User: The target is a non-homologous end-joining DNA ligase from Bacteroidota, possibly just one domain of it: MKTEDIVQIDRHQLTITNVDKIYFPKDKITKGDVIAYYDMMAPVILPYLKDRPLSLKRNPNGINDKGFYHKDAGENAPKYVKVFPEFSPSSNKTVDYIVCNNKATLIYLANLGCIEMNPWNSTTRSPDKPTYMIIDIDPSPKNTFDQVVSVAQAVQEVLNNAGAIAYPKTSGATGIHVYMPLANKYDYELVREFGRIVATMVNEMLPGMTSIERSLKKRGNKIYVDFLQNSKGQTLASAYSLRPRDGATVSSPLLWKEVKAGLHPSQFTIHNIQKRVKKLGDLFFMVLKEGNNLKTCLKNLGY

The starting design is a 71-residue minibinder: MSERRRRRRLVRFGGFWFFSSDSSEELEDFAEFYSLFDVDVLKEYYVDSEDLEGAKSAEELVRILRRRLRR

Where do they meet?

Expert: The binder's strands lie against target V7, Q8 and I9 and the helix running from G32 onward. Its first two helices cover target M40, P43 and V44 and reach K103 and K278, while its loops form salt bridges with target R11 and D33. Every structure and outcome here is computed, and none comes from a binding measurement.

User: What happens in a trial of W17->Y, D29->L, F30->Y and F33->G?

Expert: Predicted affinity falls, and the starting design remains the running best. Binder W17 lies against target V7, Q8 and I9, D29 pairs with target K278, and F30 rests on target D39 and M40. F33 spans a largely hydrophobic patch including target M40, M41, V44 and V277. The variant cannot be placed reliably, so its contacts are unknown. Glycine removes that ring and tends to destabilize helices, making it a plausible culprit among the four.

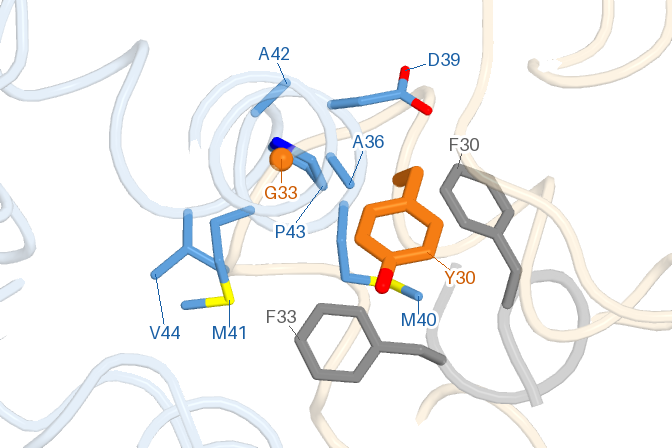
F33->G and F30->Y are overlaid on the earlier pose near target M40, M41 and V44, with old side chains gray, new ones orange and target residues blue. In every panel, a dashed line is a polar contact in that particular model; the text goes by what most predictions agree on, which may be fewer bonds.

User: And Y46->R alone?

Expert: It ranks lower and is dropped. Y46, in the binder's second helix, sits against target D10 and K103, and with arginine the pose becomes uncertain. Arginine could in principle pair with D10, but it gives up the flat ring and brings positive charge near K103.

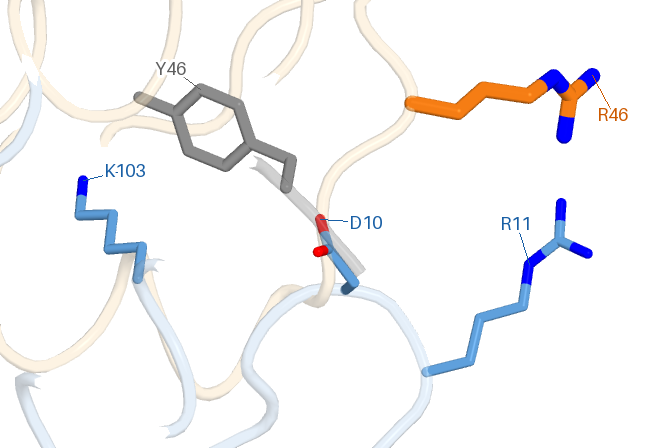
Y46->R is overlaid on the earlier pose beside target D10, R11 and K103.

User: What about R12->S, W17->L, D22->L and E32->D?

Expert: Predicted affinity rises, making this the running best, and the pose shifts. On the binder's first strand, R12 only grazes target Q8, whereas S12 meets V7 and hydrogen-bonds to the Q8 backbone. On the second, L17 gives up tryptophan's bond to Q8, keeps target V7 and I9, reaches I107 and forms a backbone hydrogen bond with D39. Binder D32 turns a faint contact with target K278 into a salt bridge, and position 22 stays off the interface.

Elsewhere, binder R7 and R8 gain target T3 and T30, and L10 moves from target V7 to V19. Binder D29 loses its bond to target Q274, and F33 leaves V44. Smaller strand residues may allow a closer fit, but no single change can be credited.

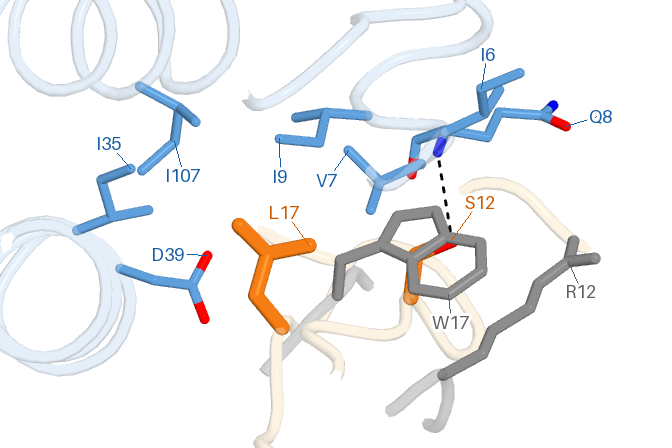
W17->L and R12->S are shown with target V7, Q8, I9, D39 and I107.

User: How does a trial of R6->W, R7->Q, L17->V and D48->E go?

Expert: It ranks far lower, with no dependable pose, and is discarded. Binder R6 has no lasting contact, but R7 has a salt bridge to target D5 that neutral glutamine cannot make. Valine may be too short to reach from target V7 to I107 as L17 does. Glutamate lengthens binder D48, which already sits against target D10 and R11. Any of these could matter.

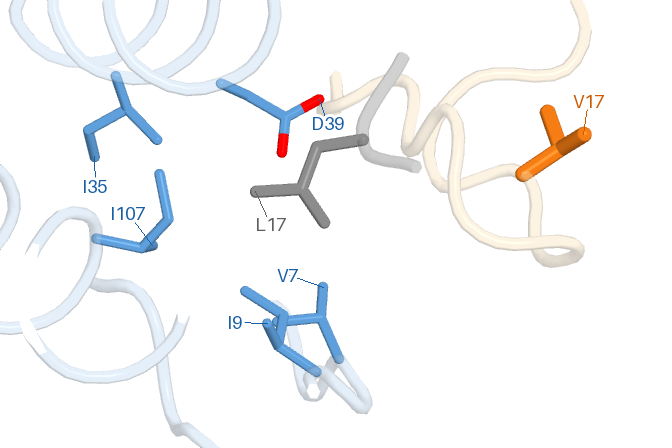
L17->V is overlaid on the earlier pose among target V7, I9, I35 and I107.

User: What do F37->M and Y46->Q do?

Expert: By the model, the design is much less likely to bind, so neither is kept. Binder F37, in a loop, covers target P43 and V44. In the running best, Y46 hydrogen-bonds to the backbone of target D39 and M40 and lies against P43 and K103. The variant's placement is unresolved. Both changes swap a rigid ring for a flexible chain, which may cover this surface poorly.

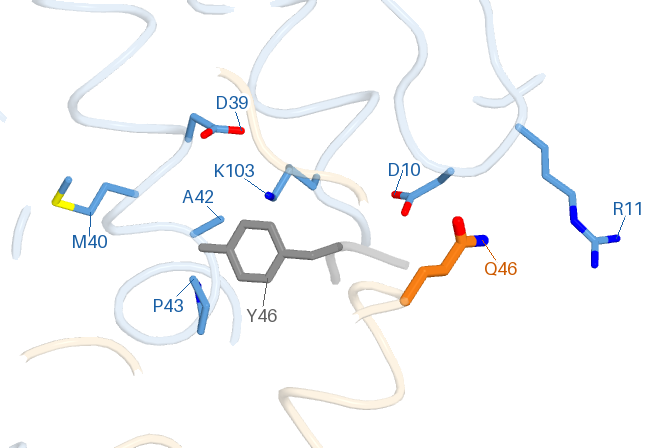
Y46->Q is shown near target D39, M40, P43 and K103.

User: Suppose the changes are F19->L, F37->M and Y46->H.

Expert: Predicted affinity falls steeply, and the running best stands. Binder F19 touches target G32 and D33, and no trustworthy pose shows what leucine does there. Histidine keeps a ring at 46 but is shorter than tyrosine and may miss the target backbone. F37->M recurs, so the two positions cannot be separated.

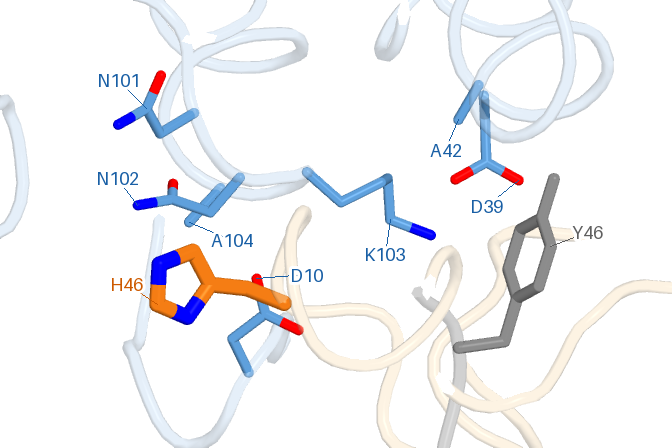
Y46->H is overlaid on the earlier pose near target D10, D39, A42 and K103.

User: And F16->V, F19->L and L36->S?

Expert: This set ranks much lower and is not carried forward. Binder F16 only brushes target D39 and K103, F19 meets target G32 and D33, and L36 leans on target K278. All three side chains shrink and the binder finds no clear position, but these modest contacts do not reveal which loss matters.

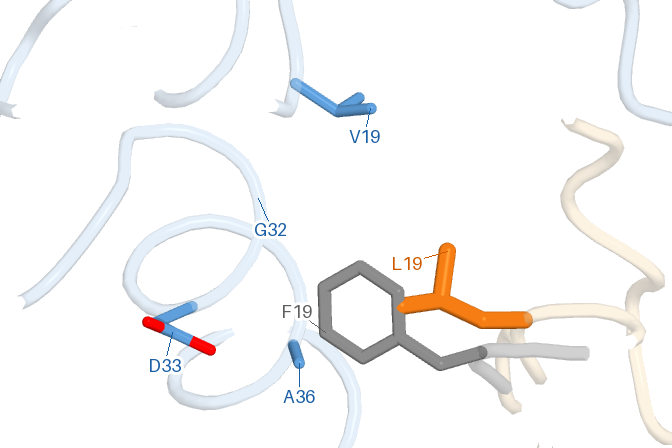
F19->L is shown with target V19, G32, D33 and A36.

User: What does L36->S do by itself?

Expert: The design is more likely to bind, by the model, and becomes the running best. Serine, in the binder's first helix, keeps only a light touch on target K278, while binder R9 gains contact with target D5. A small polar residue may suit the lysine's surroundings better than leucine, though the contacts do not establish that. The previous trial's fall therefore probably involves its other changes.

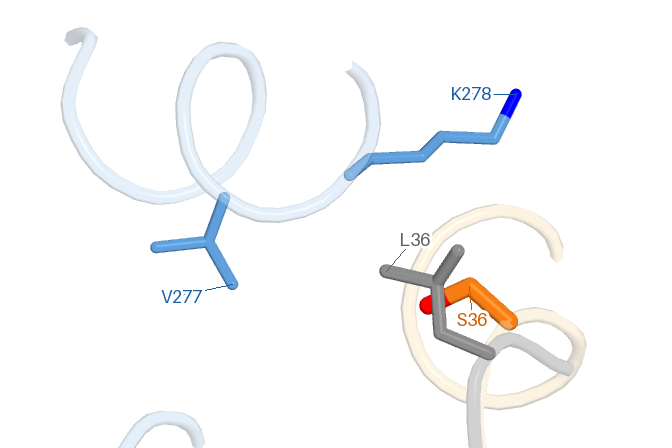
L36->S is shown beside target V277 and K278.

User: How about L10->M, S12->V, D32->E and F37->Y?

Expert: Predicted affinity falls sharply, and all four are dropped. Binder L10 fits against target V19 and I35, with a backbone bond to D5. S12 bonds to the target Q8 backbone, D32 touches K278, and F37 covers P43 and V44. No reliable pose emerges. Valine lacks serine's hydroxyl, and tyrosine adds one at a nonpolar patch, either of which could be costly.

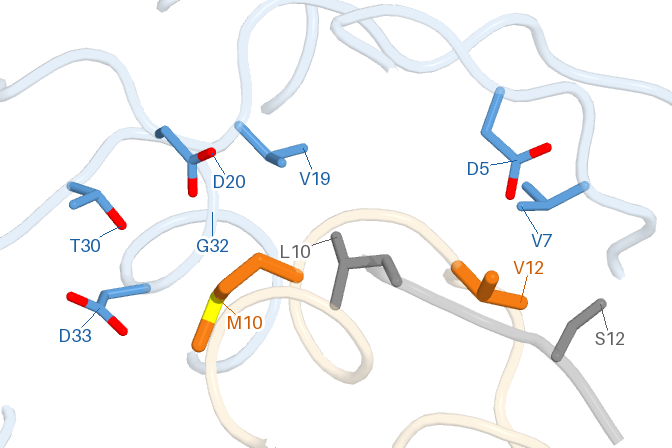
L10->M and S12->V are shown near target D5, V7 and V19.

User: What comes of F19->L, F30->L and V41->T?

Expert: This variant ranks higher and takes over as the running best. Binder L19 keeps target G32 and D33 and adds A36. L30 retains target M40, and T41, like valine, just skims target P43. Binder R8 gains a backbone bond with target D20, and L10 trades target V19 for D5 and I16. Leucine may nestle well against the small G32 and A36, although its share is not isolated. Its presence in two earlier losing sets does not make it harmful in itself.

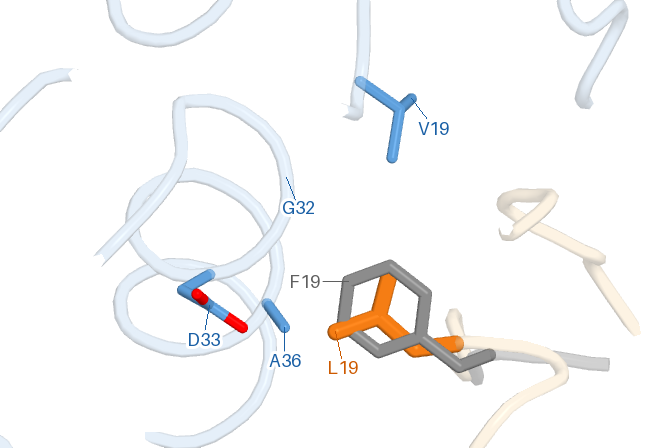
F19->L is shown beside target V19, G32, D33 and A36.

User: And a trial of S12->E, F16->V, L30->A and L65->V?

Expert: The model makes it far less likely to bind, so the running best is unchanged. With the pose uncertain, the reasons are inferences. Glutamate may crowd binder S12's place by target V7 and Q8, and alanine may fall short of target M40. Binder F16 makes little target contact and L65 none that lasts, so shrinking them might instead disturb the binder's fold.

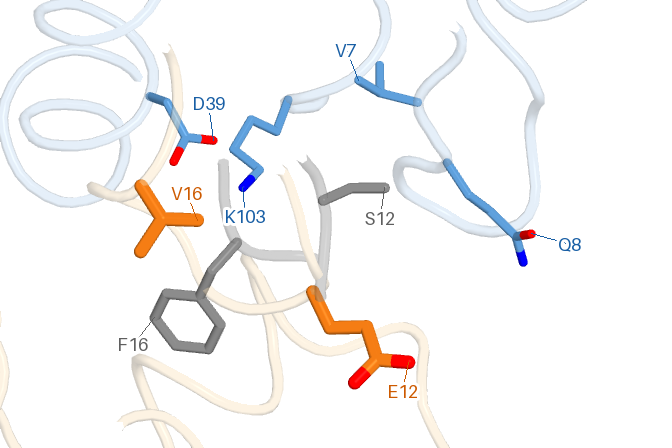
S12->E and F16->V are overlaid on the earlier pose near target V7, Q8, D39 and K103.

User: What about S21->N and L27->I?

Expert: Predicted affinity rises, and both enter the running best. Neither binder position, one in a loop and one in the first helix, holds a target contact before or after. Binder Y45 newly touches target A42, but the contacts do not explain how these changes help.

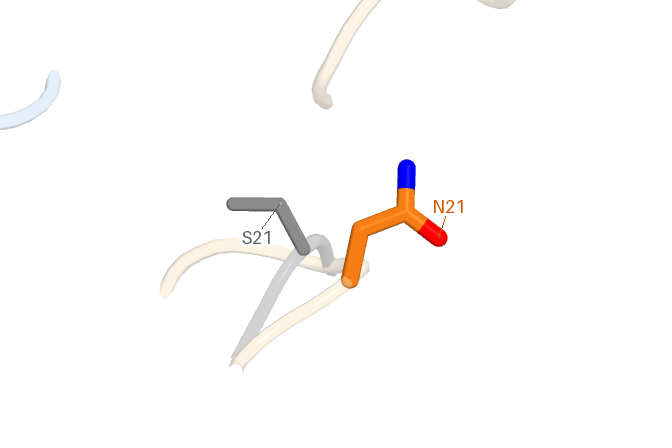
S21->N is shown, with no target residue near enough to draw.

User: How do R8->N, D29->F and F37->V fare?

Expert: They rank far lower and are set aside, with no credible pose. Binder R8 has a salt bridge to target D33 and hydrogen bonds to T30 and D20, while binder D29 now pairs with target K275. The replacements remove both charges, and valine offers less surface than F37 for target P43 and V44.

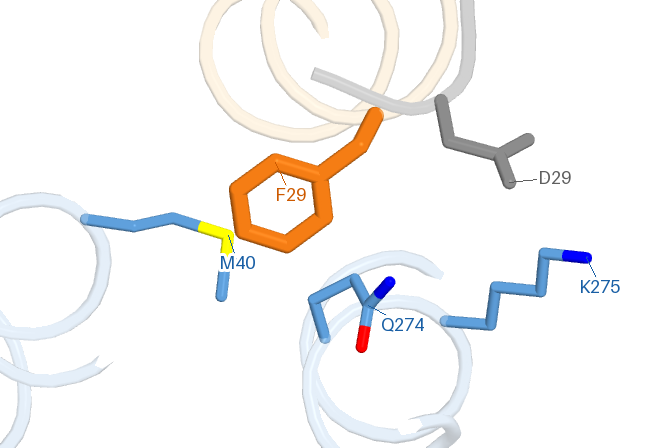
D29->F is overlaid on the earlier pose near target M40, Q274 and K275.

User: And R7->Y, R9->K, L10->Y and D48->W?

Expert: There is a large fall in predicted affinity, and none is retained. Binder R7 and R9 both form salt bridges with target D5, and only lysine preserves the charge. Tyrosine may be too bulky where binder L10 meets target I16 and I35, as may tryptophan where D48 bonds to the backbone of target D10 and R11. The variant's pose is too doubtful to confirm this.

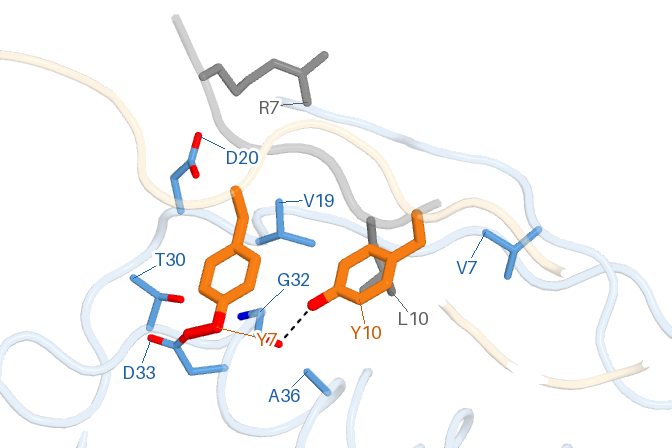
L10->Y and R7->Y are shown near target V7, V19, D20, T30 and D33.

User: Which design is best overall?

Expert: The one completed by S21->N and L27->I: MSERRRRRRLVSFGGFLFLSNLSSEEIEDLADFYSSFDVDTLKEYYVDSEDLEGAKSAEELVRILRRRLRR

It also carries R12->S, W17->L, D22->L, E32->D, L36->S, F19->L, F30->L and V41->T. It ranks far higher than the start, and its predicted interface is confident.

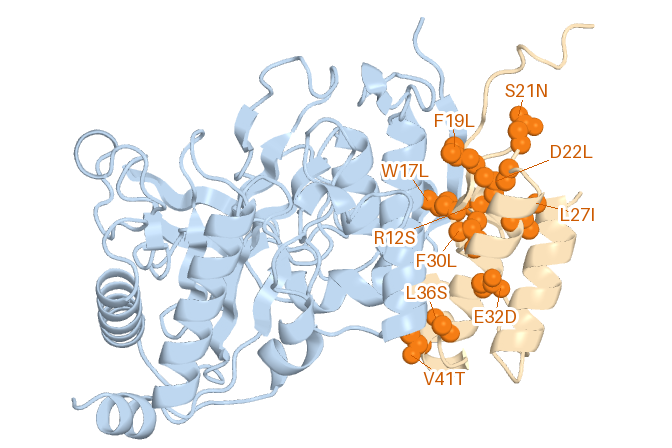
The final complex has the target in pale blue, the binder in pale orange and side chains that differ from the start as orange spheres.

User: So what does this target want from a binder?

Expert: The predictions favor arginines at binder positions 7 to 9 facing target D5 and D33, and aspartates at 29 and 48 by target K275 and R11. On the binder's strands, they favor leucine at 10, 17 and 19, against target I16, I35, V7, I9, I107 and A36, with a small serine at 12 by the Q8 backbone. Along the target helix from D39 to L46, they favor binder L30 and the rings of F33, F37, Y45 and Y46, with Y46 also bonding to the backbone. Serine is preferred to leucine at binder 36, beside target K278.

The clearest change to avoid is Y46->R, which ranks lower on its own in the starting design. Replacing binder F16, F33 or F37, removing the paired charges, or enlarging positions 10, 12 and 48 also accompanies lower predicted affinity, though only in combined trials.